Student: What catches my eye at this site is a phenylalanine on one of the target's helices, with glutamines and acidic residues for neighbours. The target is a DUF3887 domain-containing protein from Bacteroidaceae, and the binder is a nanobody.

Target sequence: MKQMMLLICCLLPIFSSCSSDESSTANFTVRYQEHSPWTIDPAIVETILEYQDQQQLINNSIPITIDHAELTDEDLRDMAMQAAGQAFQNMEKYDYNQVIRDAGLSVSEPVTLTISYQVGLIGNWGDDFISYVSFPLKINLQ

Starting nanobody: QVQLQESGGGLVQAGGSLRLSCAASGSSIESKLVGWYRQAPGKQREFVAISVREFEYYAGSVKGRFTISRDNAKNTVYLQMNSLEPEDTAVYYCNVYLDNENYWGQGTQVTVSA

Predicted complex (target, then binder):
């Protein structure tokens, strides 16, 4: 009975939770890096970032698992790219024009705000951040 | 919920080309994070390529040879594989990240003979 169930699990790896026994998870953090244009009202950028923090889009953990027992720097870069893709998809769900309007802010003329984020790992003591990739989010403010 | 069906695998000689397709149903994949992964016999599943919006990321071993693309009208993801090598032999899986969940296809076999 035990051996037959184990064989069925090993024969159907696609449909079961029987992934490789040797897998690793890294928990990536997304954080603000920079923005453009530099002339935009800093309160607008701060309001957007504070909202993203409240929605756990930045400064929060994104777990990425791969079927490798040991992680190389190349593995970590590939995993960080996957975390960046997930973060980007989750960030674009929100209406940032509404976010700044709710805070009483506006722009005097239409502008494309580009915010760049870095994706990386925080060291065991929380004092080091190792960035692997960056990605931009473009927000058309009106 | 999303259902994914890969196709286009097969046997090809080294130096040849294949195009894999992944037809999605149940939800639109437009603007969604999509990807390809592969697993060779006796090896761990590895990342091949991902795409979201205008961004494309490739594993170093396939960069310059493989191209991920999509056709939103057909709700389909593609992997164009050129200059195939025996080391590319694997089951190829398509993946969609949607609603904080990963969805996987059943896989399509690619075999590259020397």
């Amino acid at each position: 009975m035990k051996q037959m169930m184990l064989l069925i699990c090993c024969l159907l790896p696609i449909f079961s939770s029987c992934s490789s026994d040797e897998s690793s998870t890294a928990n990536f953090t997304v954080r603000y890096q920079e923005h453009s244009p530099w002339t935009i009202d800093p309160a607008i950028v701060e309001t957007i970032l504070e909202y993203q923090d409240q929605q756990q889009l930045i400064n929060n953990s994104i777990p990425i698992t791969i079927d490798h027992a040991e992680l190389t720097d190349e593995d970590l870069r590939d995993m960080a790219m996957q975390a960046a893709g997930q973060a980007f998809q989750n960030m674009e769900k929100y209406d940032y024009n509404q976010v700044i309007r709710d805070a009483g802010l506006s722009v005097s003329e239409p502008v494309t705000l580009t915010i760049s984020y870095q994706v990386g790992l925080i060291g065991n003591w929380g004092d080091d951040f190792i960035s692997y990739v960056s990605f931009p989010l473009k927000i058309n403010l009106q | 919920q999303v259902q994914l069906q890969e196709s286009g695998g097969g046997l090809v000689q080294a130096g040849g080309s294949l195009r894999l397709s992944c037809a999605a149903s149940g939800s639109s994949i437009e603007s969604k994070l999509v990807g390809w992964y592969r697993q060779a016999p006796g090896k761990q599943r590895e990342f091949v390529a991902i795409s979201v919006r205008e961004f494309e990321y490739y594993a170093g071993s396939v960069k310059g040879r493989f191209t991920i693309s999509r056709d939103n009208a057909k709700n389909t993801v593609y992997l164009q594989m050129n200059s195939l090598e025996p080391e590319d032999t694997a089951v190829y899986y398509c993946n969609v990240y949607l609603d904080n969940e990963n969805y996987w296809g059943q896989g399509t076999q690619v075999t590259v003979s020397a």

How does the starting design meet that surface?

Tutor: Keep in mind that every structure and every binding outcome here is a model's prediction, not an experimental result. Numbering simply runs along each chain. The phenylalanine is target Phe88, and the binder's second CDR loop covers it with Val52, Arg53 and Phe55. Arg53 also forms a salt bridge with target Glu92. Nearby, Ile50 and Tyr57 pack on target Met81. Leu33 in CDR1 and Tyr97 in CDR3 sit over target Gly85, Gln86 and Gln89, and framework Arg45 pairs with target Asp67.

Student: Start with Phe55Tyr, in CDR2. The old ring packs on target Phe88 and Pro136. Is this edit something I'd regret ordering, binding-wise?

Tutor: Probably; predicted binding gets worse, so the starting design stays the running best. The model can't place Tyr55 reliably, so there are no new contacts to read. A likely reason is polarity: the edit adds a hydroxyl to a side chain that faces two nonpolar residues.

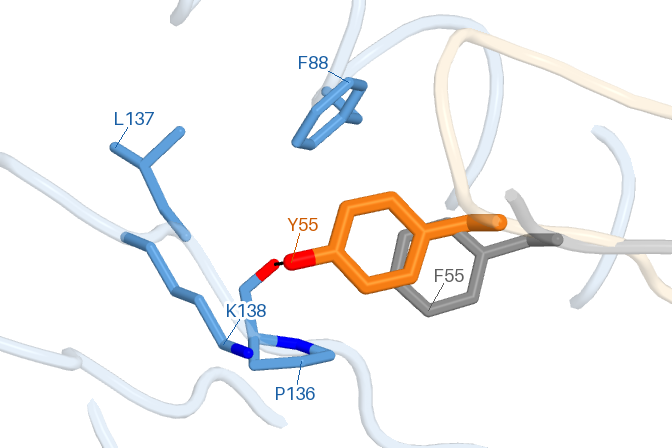
Close-up of Phe55Tyr, with the old side chain gray, the new one orange, and target residues Phe88, Pro136, Leu137 and Lys138 blue. Dashes in these pictures mark polar contacts in a single prediction; the discussion ignores those that don't recur across predictions.

Student: Next is Tyr97Arg, in CDR3. Tyr97 packs on target Gln86 and hydrogen-bonds to it, while its backbone bonds to target Gln89. Does the variant represent an improvement in binding to the target?

Tutor: No, a regression, and a large one by prediction. The running best is unchanged. No trustworthy pose comes back for Arg97. The edit trades an aromatic ring for a charged chain, and losing the ring's flat contact with Gln86 may be what hurts.

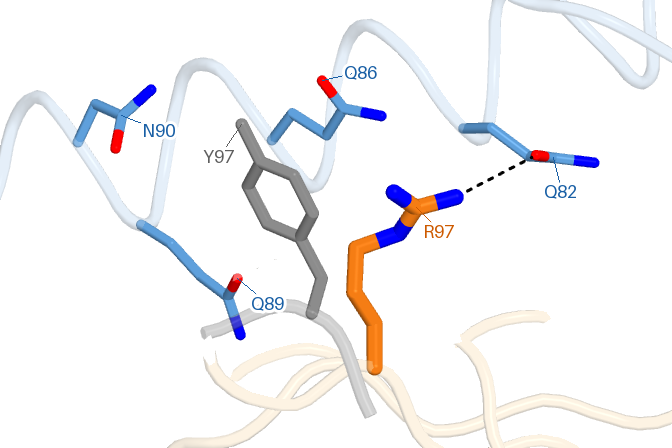
Close-up of Tyr97Arg, with target residues Gln82, Gln86, Gln89 and Asn90.

Student: Now Lys32Leu, in CDR1. Lys32 only grazes target Gln89. Should this variant bind the target worse than the running best?

Tutor: No, it should bind much better, according to the model, and Lys32Leu is carried forward. Yet Leu32 touches Gln89 as lightly as the lysine did. The visible gain is elsewhere: binder Tyr57 now packs on target Asp78 and hydrogen-bonds to it. That may contribute, but the contacts at position 32 itself don't explain so large a change.

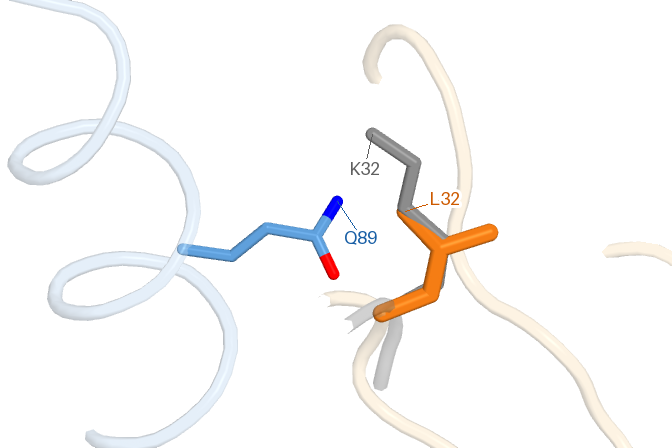
Close-up of Lys32Leu, with target residue Gln89.

Student: Back to CDR3 with Tyr97Leu. In the running best, Tyr97 packs on target Gln86 and Gln89, and its backbone bonds to Gln89. In which direction does the edit shift affinity for the target?

Tutor: Downward; affinity is predicted to drop, so Tyr97 stays. Leu97 keeps the packing on Gln86 and the backbone hydrogen bond, but no longer packs on Gln89. Leucine has neither a ring nor a polar group to offer the glutamines, which probably accounts for the loss.

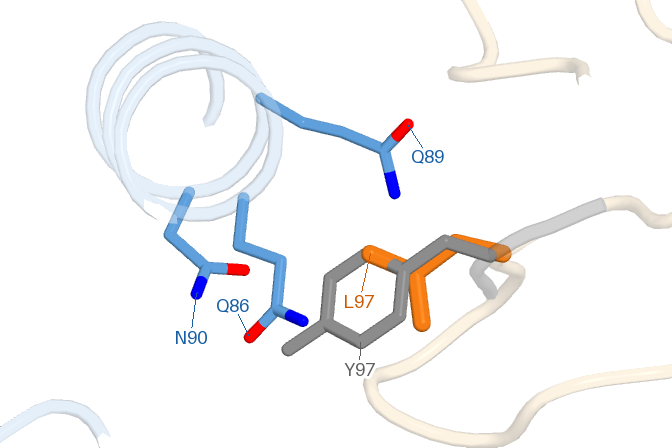
Close-up of Tyr97Leu, with target residues Gln86, Gln89 and Asn90.

Student: Consider Val52Phe, in CDR2, where the valine packs on target Phe88. Is it something I'd regret ordering, binding-wise?

Tutor: No, it improves predicted binding, and Val52Phe joins the running best. Phe52 still packs on Phe88 and now reaches target Gly85 as well. The larger aromatic side chain likely covers more of this nonpolar patch.

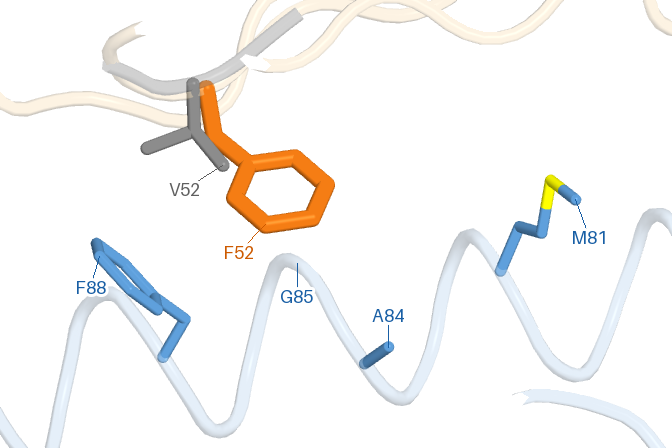
Close-up of Val52Phe, with target residues Met81, Ala84, Gly85 and Phe88.

Student: With Phe52 in place, try Phe55Ile. Phe55 still packs on target Phe88 and Pro136. Does the variant represent an improvement in binding to the target?

Tutor: Yes, a predicted improvement, and Phe55Ile is kept. Ile55 itself makes only light contact, with target Met81, Phe135 and Pro136. Meanwhile Phe52 gains packing on target Ala84, and Tyr57 on target Arg77. Perhaps the smaller side chain leaves its neighbours room to settle, while staying nonpolar.

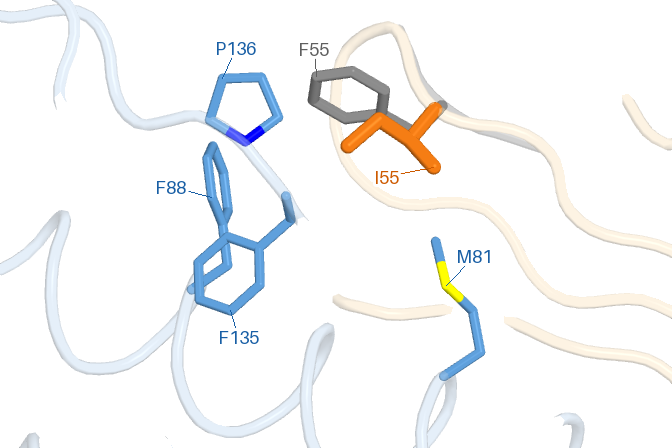
Close-up of Phe55Ile, with target residues Met81, Phe88, Phe135 and Pro136.

Student: Tyr57, at the end of CDR2, packs on target Arg77, Asp78 and Met81 and hydrogen-bonds to Asp78. The edit is Tyr57Ala. Should this variant bind the target worse than the running best?

Tutor: Yes, far worse than the reference, by prediction, so Tyr57 stays. The model has no dependable placement for Ala57. Alanine removes both the ring and the hydroxyl, so it can replace neither the packing nor the hydrogen bond.

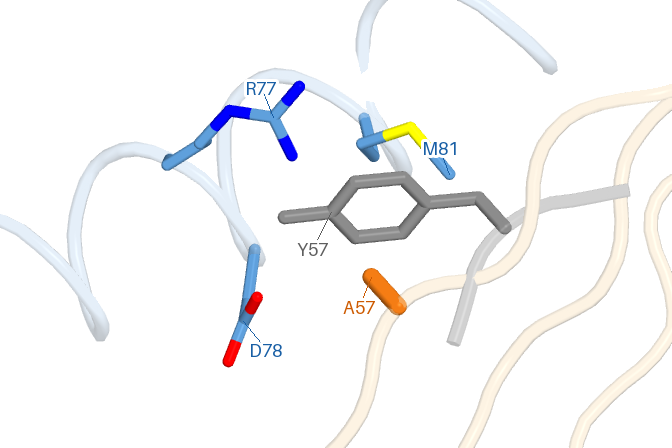
Close-up of Tyr57Ala, with target residues Arg77, Asp78 and Met81.

Student: In CDR1, take Leu33Ile. Leu33 packs on target Gly85 and Gln86, and its backbone bonds to Gln89. Which way does affinity for the target shift?

Tutor: Downward; affinity is expected to drop sharply, and Leu33 is retained. Ile33 keeps the packing but loses the backbone bond. Hydrogen bonds also vanish from Tyr57 to target Asp78, Gly60 to Glu74 and Asn100 to Asn90, while the backbone of Arg45 gains one to His68. The two side chains match in size and polarity, so the lost hydrogen bonds are the likelier cause.

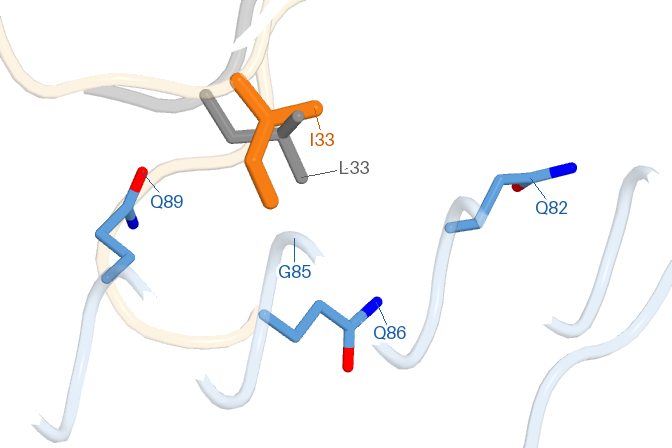
Close-up of Leu33Ile, with target residues Gln82, Gly85, Gln86 and Gln89.

Student: Same position, same contacts, but Leu33Arg. Is that something I'd regret ordering, binding-wise?

Tutor: Probably; predicted binding gets much worse, and the running best stands. Arg33 has no pose worth interpreting. A long, charged chain is likely a poor replacement for a compact nonpolar one packed against glycine.

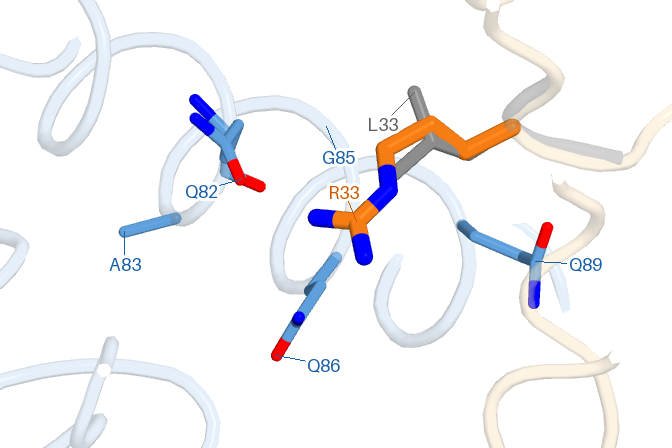
Close-up of Leu33Arg, the variant laid onto the earlier design's pose, with target residues Gln82, Ala83, Gly85, Gln86 and Gln89.

Student: Tyr57Phe is a gentler test of Tyr57, which touches target Arg77, Asp78 and Met81 and hydrogen-bonds to Asp78. It keeps the ring and drops the hydroxyl. Does the variant represent an improvement in binding to the target?

Tutor: No, a large regression in the model, so the tyrosine stays. Phe57 packs only on Met81, where binder Phe47 joins it. Leu32 loses its packing on target Gln89, Ile50 its packing on Gln82, and Gln44 its hydrogen bond to the backbone of Glu22. Without a hydroxyl, Phe57 can't make the bond to Asp78, which likely matters here.

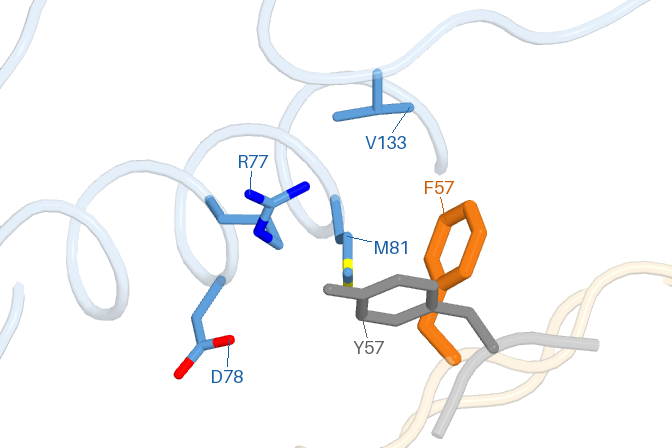
Close-up of Tyr57Phe, with target residues Arg77, Asp78, Met81 and Val133.

Student: Leu98Ile is in CDR3, where Leu98 just brushes target Gln89. Should this variant bind the target worse than the running best?

Tutor: Yes, worse than the reference, by prediction; Leu98 remains. Ile98 brushes Gln89 just as lightly. Neighbouring Asp99 gains a salt bridge with target Lys93, but Leu33 loses its backbone bond to Gln89. That lost bond may outweigh the new one, though the contacts don't settle it.

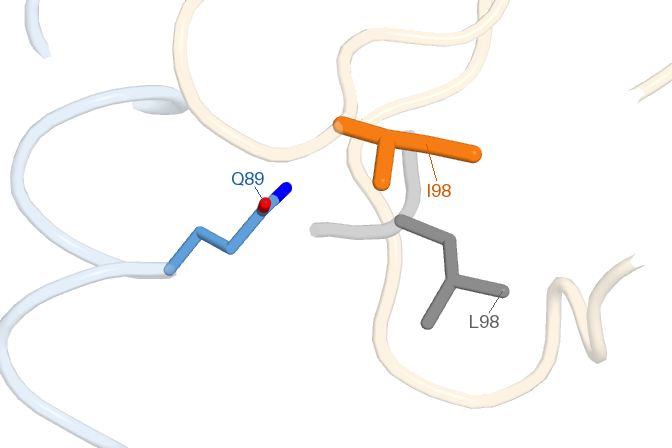
Close-up of Leu98Ile, with target residue Gln89.

Student: On to Ile50Leu, in CDR2. Ile50 packs on target Met81 and Gln82. In which direction does the edit shift affinity?

Tutor: Upward; affinity is predicted to rise, and Ile50Leu is carried forward. Leu50 packs on the same two residues. Both side chains are nonpolar and equal in size, so the contacts don't explain the gain.

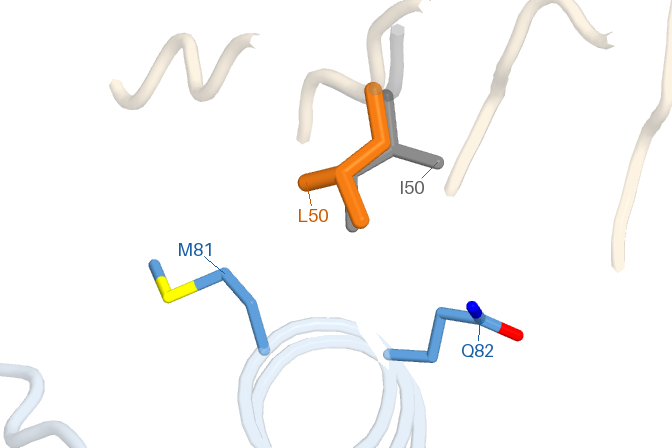
Close-up of Ile50Leu, with target residues Met81 and Gln82.

Student: With Leu50 aboard, consider Tyr57Asp. The tyrosine has the same packing and the same bond to target Asp78 as before. Is this something I'd regret ordering, binding-wise?

Tutor: Probably; predicted binding gets far worse, and Tyr57 is kept. Asp57 can't be positioned with confidence. The edit removes the ring and puts a negative charge near Asp78, where like charges should repel.

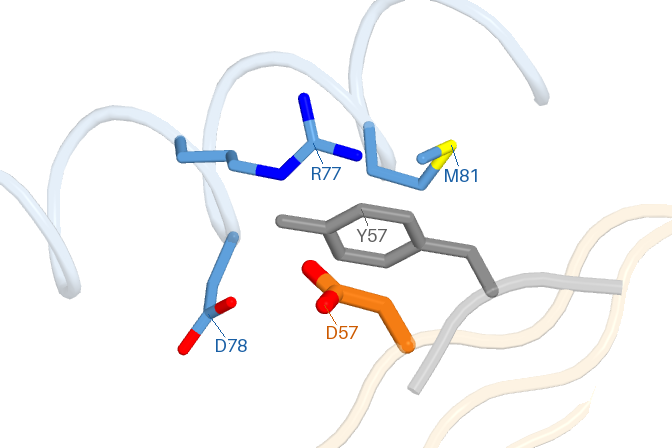
Close-up of Tyr57Asp, with target residues Arg77, Asp78 and Met81.

Student: Ile55Met revisits an edited position, where Ile55 now packs on target Pro136. Does the variant represent an improvement in binding to the target?

Tutor: No, a predicted regression, so Ile55 stays. Met55 makes only faint contact with target Ser134 and Pro136, and Tyr97 loses its hydrogen bond to Gln86. The longer side chain seems to fit less well beside Pro136, even though it is also nonpolar.

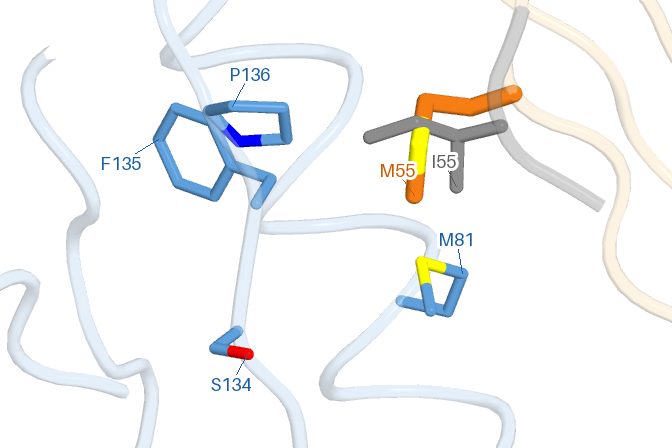
Close-up of Ile55Met, with target residues Met81, Ser134, Phe135 and Pro136.

Student: Does Leu50 change the case for Leu33Ile? Leu33 still packs on target Gly85 and Gln86, with its backbone bonded to Gln89. Should the variant bind worse than the running best?

Tutor: Yes, worse than the reference in the model, though this time the drop is plain rather than large. Leu33 stays. Ile33 again keeps the packing and loses the backbone bond. Leu32 also stops packing on Gln89, and Asn100 loses its bond to Asn90. Those losses probably matter more than the side chain's own packing.

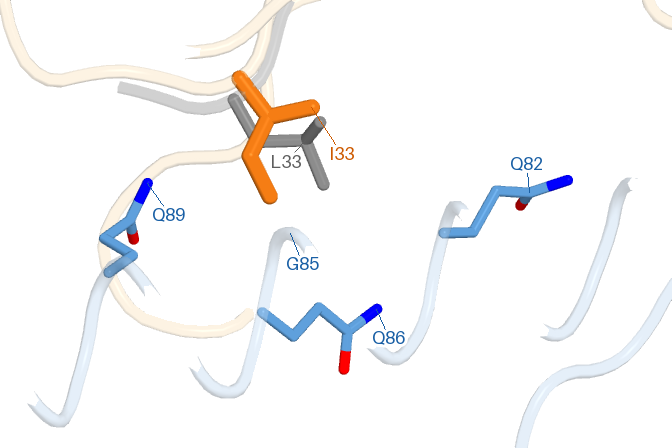
Close-up of Leu33Ile in the Leu50 background, with target residues Gln82, Gly85, Gln86 and Gln89.

Student: And Tyr57Phe against this newer background? Tyr57 has the same three packing partners and the bond to Asp78. Which way does affinity shift?

Tutor: Downward; affinity is predicted to drop, plainly rather than severely. Tyr57 stays. Phe57 packs on target Met81 and Val133, and Phe47 again joins on Met81. Gone are Leu32's packing on Gln89, Leu33's backbone bond there and Arg45's salt bridge with Asp67. As before, the missing hydroxyl is a likely contributor.

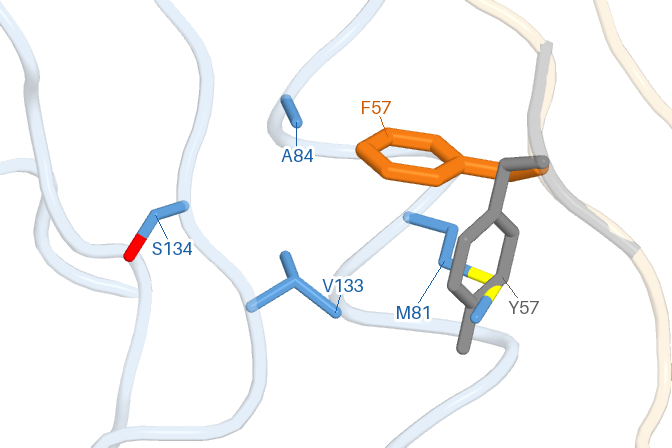
Close-up of Tyr57Phe in the Leu50 background, the old binder laid onto the new pose, with target residues Met81, Ala84, Val133 and Ser134.

Student: One more at this position: Tyr57Glu, replacing the same packing and the same bond to Asp78. Is it something I'd regret ordering, binding-wise?

Tutor: Probably; predicted binding gets far worse, and the running best holds. Glu57 gets no credible pose. Like aspartate, it lacks the ring and brings a negative charge towards Asp78.

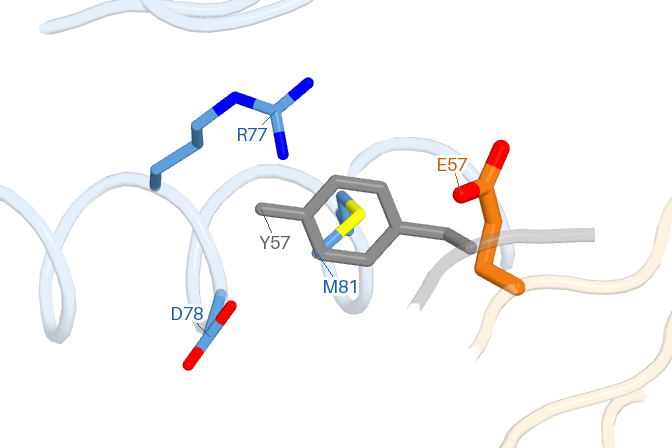
Close-up of Tyr57Glu, with target residues Arg77, Asp78 and Met81.

Student: So which design comes out on top?

Tutor: The one carrying Lys32Leu, Val52Phe, Phe55Ile and Ile50Leu. It is predicted to bind far better than the starting design.

Best design: QVQLQESGGGLVQAGGSLRLSCAASGSSIESLLVGWYRQAPGKQREFVALSFREIEYYAGSVKGRFTISRDNAKNTVYLQMNSLEPEDTAVYYCNVYLDNENYWGQGTQVTVSA

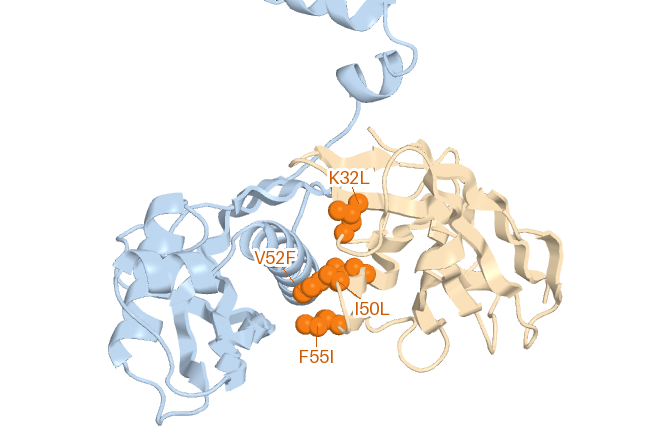
The whole final complex, with the target pale blue, the binder pale orange, and the side chains that differ from the start shown as orange spheres.

Student: What, then, does this target want from a binder?

Tutor: The predictions favor a nonpolar CDR2 surface over the helix. Position 52 favors a large aromatic, and phenylalanine there packs on target Met81, Ala84, Gly85, Phe88 and Phe135 in the final design. Position 50 favors leucine over isoleucine, for reasons the contacts don't show. Position 55 favors a compact nonpolar side chain: isoleucine does better than phenylalanine or methionine, and tyrosine does worse than phenylalanine.

Position 57 wants tyrosine, with both its ring and its hydroxyl. Phenylalanine, alanine, aspartate and glutamate all lose, and acidic groups look especially unsuited beside Asp78.

In CDR1, position 33 favors leucine; isoleucine costs the backbone bond to Gln89, and arginine fares very badly. Leucine at 32 is strongly preferred to lysine, though the reason stays unclear. In CDR3, keep an aromatic, polar tyrosine at 97, facing Gln86 and Gln89, rather than leucine or arginine. Leucine at 98 is also preferred to isoleucine, despite its slight contact.

Arg53 with Glu92, and Arg45 with Asp67, are charge pairs that suit this acidic edge. No edit tests them directly, so keeping them is sensible rather than proven.